# Nanobody design against an isocitrate lyase/phosphoenolpyruvate mutase family protein

The target was a protein of the isocitrate lyase/phosphoenolpyruvate mutase family. Its site combined a largely nonpolar patch of helix, loop and strand with an arginine-rich helix near the C-terminus.

Target sequence: MNESFGDLHHGVRPLVLPNAWDVPSALLLLAAGFPAVGTTSFGVAASAGRPDARRSTAAASLALARDLSRLPCHISVDIEDGYAESPDEVADYAAALPVAGVNIEDSTAERLVDPAAHAEKVAAVKERRPDLFVNARVDTFWLGQDAGTGATLRRALLYVEAGADGVFVPGTSDPDVLRELAAQLPVPLNVLVTPALGLTALTGLGVRRVSTGSLPYRAALHTAVETALAARDEGPLPAAVAYPDLQERLRRHGRT

Starting nanobody: QVQLQESGGGLVQAGGSLRLSCAASEHTLGIIYMGWFRQAPGKEREFVAAIAWAPGFTYYADSVKGRFTISRDNAKRTQYLQMSSLKPEDTAVYYCAADPYASPYDDAEEYDYWGQGTQVTVSS

Predicted structure:
Amino acid sequence: MNESFGDLHHGVRPLVLPNAWDVPSALLLLAAGFPAVGTTSFGVAASAGRPDARRSTAAASLALARDLSRLPCHISVDIEDGYAESPDEVADYAAALPVAGVNIEDSTAERLVDPAAHAEKVAAVKERRPDLFVNARVDTFWLGQDAGTGATLRRALLYVEAGADGVFVPGTSDPDVLRELAAQLPVPLNVLVTPALGLTALTGLGVRRVSTGSLPYRAALHTAVETALAARDEGPLPAAVAYPDLQERLRRHGRT
Amino acid sequence: QVQLQESGGGLVQAGGSLRLSCAASEHTLGIIYMGWFRQAPGKEREFVAAIAWAPGFTYYADSVKGRFTISRDNAKRTQYLQMSSLKPEDTAVYYCAADPYASPYDDAEEYDYWGQGTQVTVSS
Repeated sequence: MNESFGDLHHGVRPLVLPNAWDVPSALLLLAAGFPAVGTTSFGVAASAGRPDARRSTAAASLALARDLSRLPCHISVDIEDGYAESPDEVADYAAALPVAGVNIEDSTAERLVDPAAHAEKVAAVKERRPDLFVNARVDTFWLGQDAGTGATLRRALLYVEAGADGVFVPGTSDPDVLRELAAQLPVPLNVLVTPALGLTALTGLGVRRVSTGSLPYRAALHTAVETALAARDEGPLPAAVAYPDLQERLRRHGRT
Repeated sequence: QVQLQESGGGLVQAGGSLRLSCAASEHTLGIIYMGWFRQAPGKEREFVAAIAWAPGFTYYADSVKGRFTISRDNAKRTQYLQMSSLKPEDTAVYYCAADPYASPYDDAEEYDYWGQGTQVTVSS
């Protein structure tokens, strides 16, 4: 029997969930030994030259999810706010994803939405796909809107009541906030990786999942620019995956 | 380079059980699938079972589903094939294999590393 994506949230250490934006990034993360990989709507949108949080990634994320579903790892898809106002349309989209989980956020166009309306989206997804892990993202701290522990918790508990399997709170590394959220939430708390708190500290606060968000994408772009500058300026070239290795991974992926 | 070493084969009565082990060298970083294939005399090598190393997903040939269980111990870099309710038609040389790429798990040609094989004989 296969270990579920949900089971990964209850280990001795938090689940470290790296984020991919294309097939090669996911393949390399799998090869590095990660049992689960998430997508990042930022990286998907940015690859197309578009800003995040504009509902521009629905088609691209579905296509990526289909490609990644052939990989032997759990896949969680970042579906922004669900790409629609209607809970039934959100559920139609989420149900079509051949993946283990989704992240869905309670903001549209960088503004918090009514939490009751977002809870209806969560409920509709869970009703259509009871097996899909729904990680309800609460954007209070991320957007600096109602950014306090109480308001965040009230939103999160409403989403849990609606069926959310986890809660994701980006935008804070305050240990007192994280400890209180983890203590009051009956589901795993997910945060972004932060240089302020290591995995041991986050574990002690009750955090069960640490995701990388857009960071791997932005680091890859940074390194790409540094490589070009090194070539121009005759400086040292950074390490890179070998061309024959990556090419072979892509050939084999095409055969699945 | 990955080096694979099988053990646990032998002679067993029909209906009996055996557990095969396959230890991988310290260089197993990057392995995506570990699998078992078998080859009976005069027949082609056939897929038996595979495990996706990182998440632990398991896959089985229809002929062994419900009777065989593949598992792994990450700390020991070892996979196991627990064989139960053995039948004479399970008699074969069993090969451990490893795929460092995300290739089709049931295609022997997609596995880059192979053990030497261990004989399993099921008497009627």

Residues are numbered sequentially along each chain, not by an antibody scheme. All structures were predicted, and every binding outcome came from scoring them rather than from measurement.

Initially, the binder's CDR1 and CDR2 loops covered the patch around target Leu30, Pro35 and Pro72, while CDR3 met target Arg249, Arg252 and Arg255. Each step modified the best design so far and was compared with it.

Step 1. P100D and D112Y, both in CDR3, were computed to be unfavorable. The backbone of binder Pro100 had hydrogen-bonded to target Arg249, and binder Asp112 had formed a salt bridge with target Arg252. Losing that charge pair may have mattered, but the variant could not be placed reliably on the target.

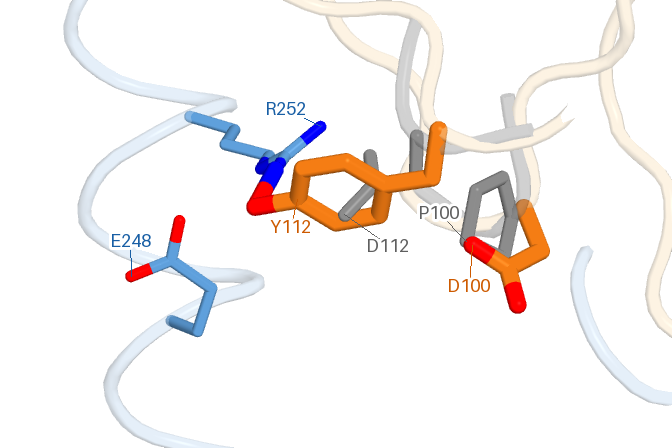
P100D and D112Y near target Glu248 and Arg252, with old side chains gray, new ones orange and target residues blue. Here and below, any dashes link polar atoms that lie close in one sampled model; the discussion ignores those that don't recur across predictions.

Step 2. With F57G and Y59R in CDR2, predicted binding was greatly reduced. Binder Phe57 had rested against target Asn2, Pro72, Cys73 and His74, whereas binder Tyr59 only grazed Pro72. No dependable complex emerged. Glycine has no side chain to replace the ring, a plausible cause that was not tested separately.

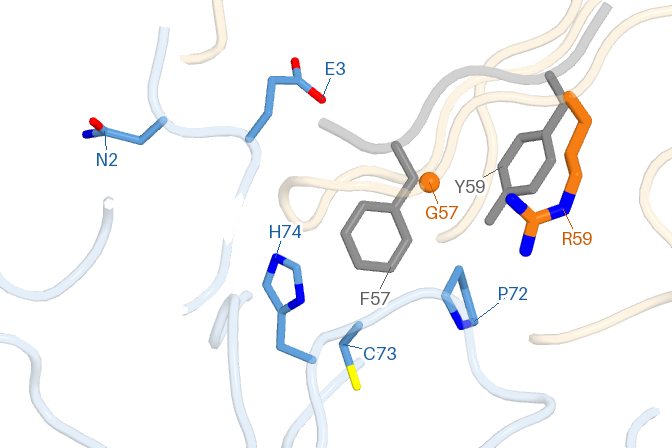
F57G and Y59R beside target Asn2, Pro72, Cys73 and His74.

Step 3. I32V in CDR1 and A54S in CDR2 were predicted to be very harmful. Binder Ile32 had contacted target Leu30, Ala31 and Pro72, and binder Ala54 had met target Gly33 and Pro35. Shortening one side chain and making the other polar probably suited this nonpolar surface poorly, although the new contacts were uncertain.

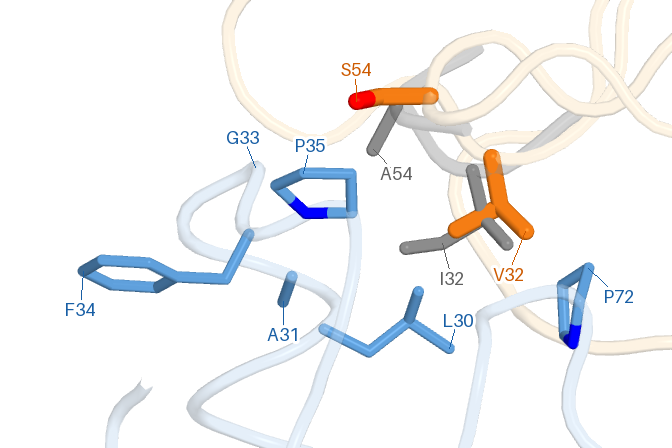
I32V and A54S among target Leu30, Ala31, Gly33, Pro35 and Pro72.

Step 4. The predicted effect of P100S and A102V was positive, and both were carried forward. Binder Ser100 kept the backbone hydrogen bond to target Arg249. Where binder Ala102 had made only glancing contact, valine settled against target Leu27 and Pro72 and formed a backbone-to-backbone hydrogen bond with His253. These gains may have outweighed losses elsewhere, including binder Ser103's hydrogen bond to target Arg252.

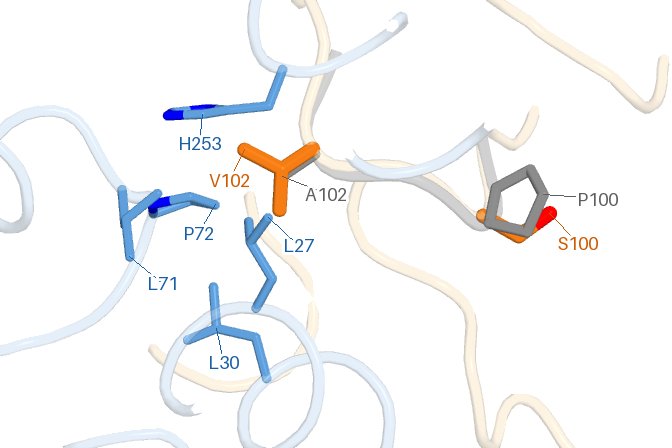
P100S and A102V with target Leu27, Leu30, Pro72 and His253.

Step 5. Y33W with V102Y was far inferior by the score. Binder Tyr33 and Val102 had both leaned on target Pro72, so enlarging them together may have crowded that spot. The modelled arrangement was too uncertain to confirm this.

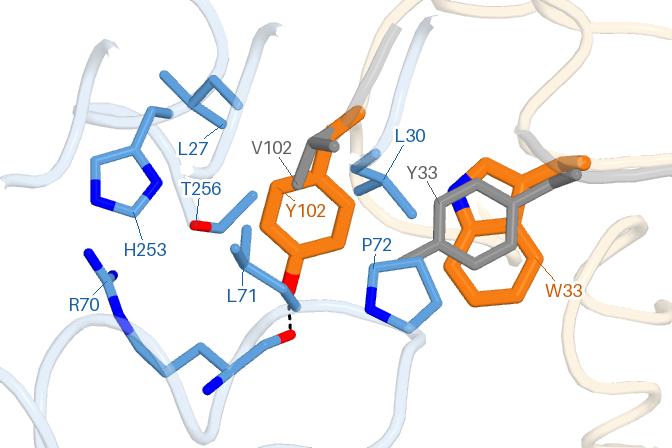
Y33W and V102Y around target Leu27, Pro72 and His253.

Step 6. L29Y and S100R left predicted binding essentially unchanged and were not kept. Binder Tyr29 lay against target Ala32, as leucine had. Binder Arg100 sat near the likewise positive target Arg249, in place of serine's backbone hydrogen bond. The contacts did not explain why this carried no net cost.

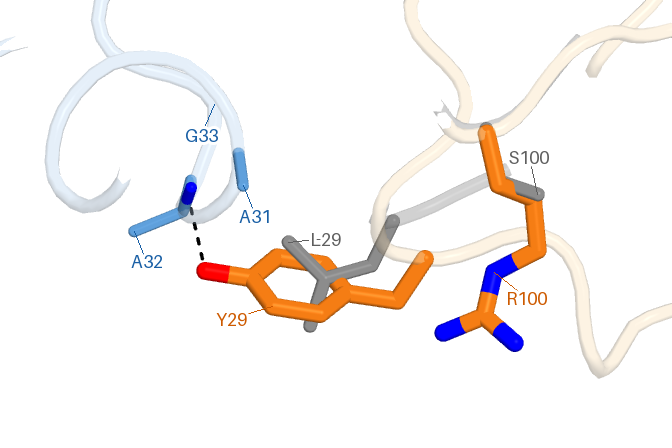
L29Y and S100R, shown with target Ala31, Ala32 and Gly33.

Step 7. F57Y alone was computed to be unfavorable. The binder's ring still met target Pro72, Cys73 and His74, and tyrosine added hydrogen bonds to Cys73 and His74. Burying a hydroxyl means stripping water from it, and the new bonds perhaps failed to repay that cost.

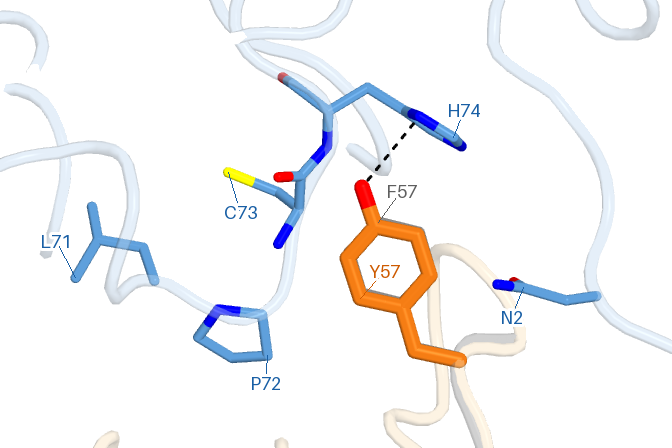
F57Y against target Pro72, Cys73 and His74.

Step 8. S103R had a strongly negative predicted effect. Binder Ser103 had sat against target Arg252, and arginine kept that contact while bringing like charges together. Binder Val102 lost its hydrogen bond to target His253, and binder Pro104 left target Arg255 and Thr256. Charge or bulk probably displaced CDR3, outweighing the contacts regained by binder Ile32 and Ala54.

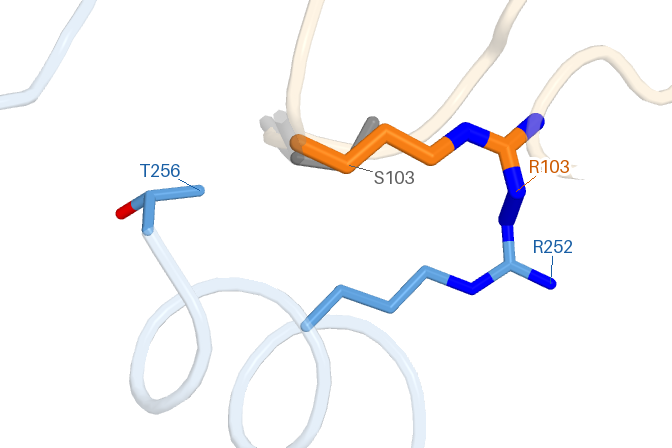
S103R next to target Arg252 and Thr256.

Step 9. G30F and S103P reduced predicted binding. Binder Phe30 spread over target Ala31, Ala32 and Gly33, where glycine had just brushed Ala31, but binder Pro103 retained little of serine's contact with target Arg252. Binder Tyr101 gained a hydrogen bond to target Asp245, while those to target Asn2 and His253 disappeared. Proline may have distorted CDR3, though either change could have been responsible.

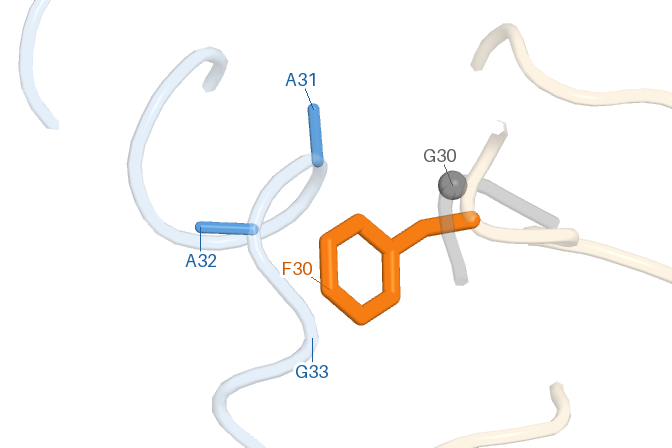
G30F beside target Ala31, Ala32 and Gly33.

Step 10. D99L was predicted to be helpful and joined the best design so far. Binder Asp99 had formed a salt bridge with target Arg252, which leucine scarcely reached. Meanwhile, binder Glu110 gained close contact with target Arg255. The lost bridge may have been dispensable because other binder acids served Arg252, but the contacts did not fully explain the gain.

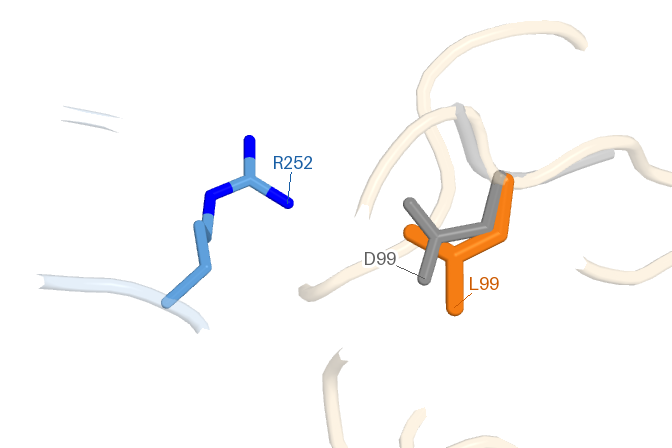
D99L near target Arg252.

Step 11. Y101K was computed to be highly unfavorable. Binder Tyr101 had lain across target Glu248, Arg249 and Arg252, and the lysine variant had no trustworthy placement. An aromatic ring can lie along arginine side chains, whereas lysine probably offered less surface and an unwelcome positive charge.

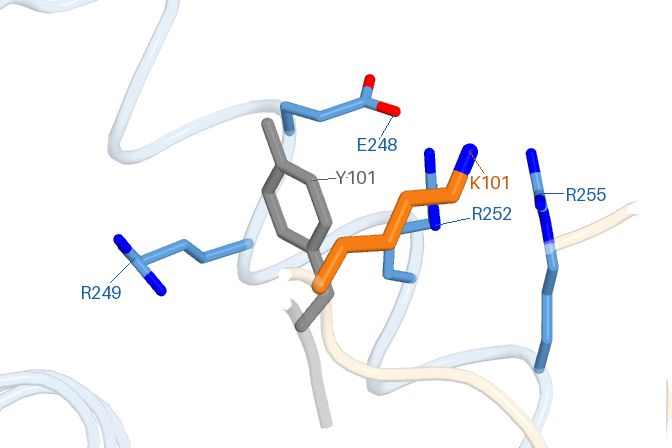
Y101K, laid onto the earlier design's pose, with target Glu248, Arg249, Arg252 and Arg255.

Step 12. After Y33I and E110D, predicted binding was sharply reduced. Binder Tyr33 had contacted target Pro72, and binder Glu110 had formed salt bridges with target Arg252 and Arg255. Losing the ring or shortening the acid's reach could each have mattered, but the new interface could not be modelled with confidence.

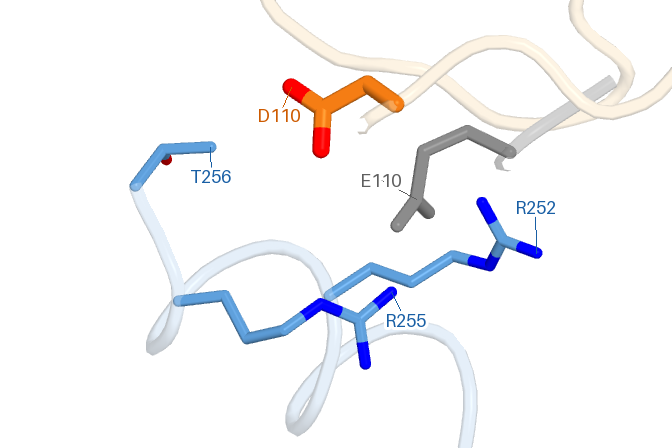
E110D near target Arg252, Arg255 and Thr256.

Step 13. P55Y and F57L were much inferior by the score. Binder Tyr55 gave up proline's contact with target Pro35 and covered Pro72, Cys73 and His74. Binder Phe57 had occupied that surface, while its leucine replacement met target Asn2 instead, with a backbone hydrogen bond. A ring at position 55 apparently could not substitute for one at 57.

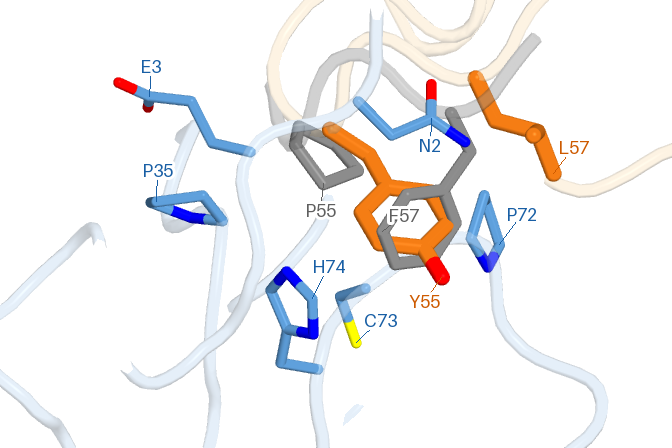
P55Y and F57L among target Asn2, Pro35, Pro72 and His74.

Step 14. Together, P55M, G56Y and Y101W were predicted to be harmful. Binder Met55 added contact with target His74, binder Tyr56 reached target Met1 and Glu3, and binder Trp101 kept tyrosine's partners. However, binder Phe57 lost target Pro72 and Cys73, and binder Ser100 lost its hydrogen bond to target Arg249. The added bulk may have displaced more useful contacts than it created.

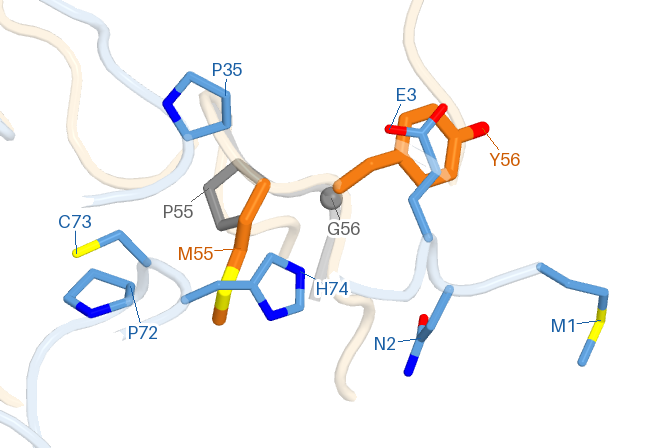
P55M and G56Y with target Met1, Glu3, Pro35, Pro72 and His74.

Step 15. P55A, S100P and V102A improved predicted binding and were kept, the latter two restoring starting residues. Binder Ala55 held target Pro35 but released Pro72 and Cys73, while binder Ile32 and Ala52 gained contact with Pro72. Binder Ala102 lacked valine's nonpolar contacts, yet backbone hydrogen bonds from positions 100 and 102 to target Arg249 and His253 persisted. Smaller side chains may have let their neighbours settle closer, though no change was isolated.

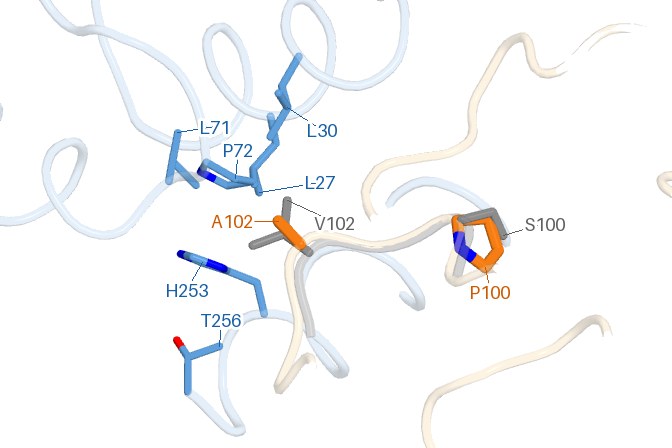
S100P and V102A with target Leu27, Leu30, Pro72 and His253.

Step 16. The predicted effect of G30D, A54P and D112N was negative. Binder position 30 remained marginal to the interface, and binder Pro54 exchanged target Pro35 for Leu30. Binder Asn112 offered target Arg252 a hydrogen bond in place of a salt bridge, and binder Ala102 lost its bond to target His253. The missing charge was one possible cause among several.

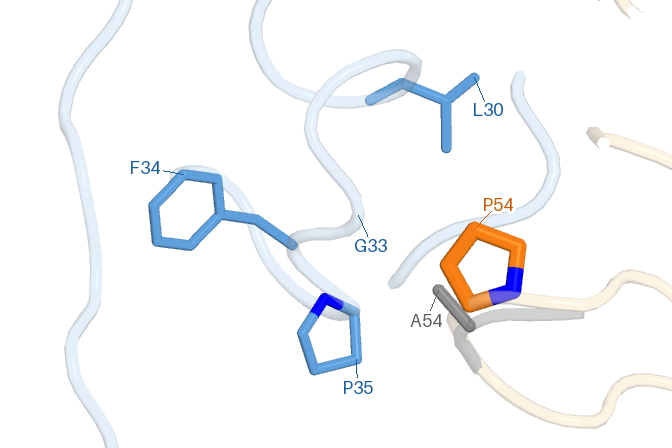
A54P beside target Leu30, Gly33, Phe34 and Pro35.

The best design overall came from step 15 and differed from the start only by P55A and D99L. It was far superior to the start by the score, and its interface was predicted with confidence.

Final nanobody: QVQLQESGGGLVQAGGSLRLSCAASEHTLGIIYMGWFRQAPGKEREFVAAIAWAAGFTYYADSVKGRFTISRDNAKRTQYLQMSSLKPEDTAVYYCAALPYASPYDDAEEYDYWGQGTQVTVSS

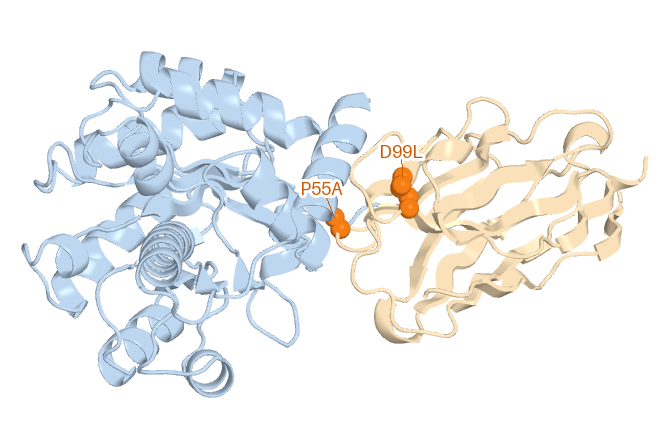
The whole final complex, with the target pale blue, the binder pale orange and the P55A and D99L side chains as orange spheres.

On the target's nonpolar patch, the predictions favored binder Ile32, Tyr33 and Phe57 around target Pro72, with small alanines at binder positions 52, 54 and 55. Phe57 was preferred even to tyrosine. Along the arginine-rich helix, they favored aromatic Tyr101, small Ser103 and acidic Glu110 and Asp112 in the binder, supported by backbone hydrogen bonds from positions 100 and 102. Not every acid was useful, since leucine was preferred at binder position 99.

The predictions argued against positive charge at binder positions 101 and 103. Less certainly, because the changes came in groups, they also argued against bulky residues at 55 and 102, shortening the acid at 110 and neutralizing the one at 112.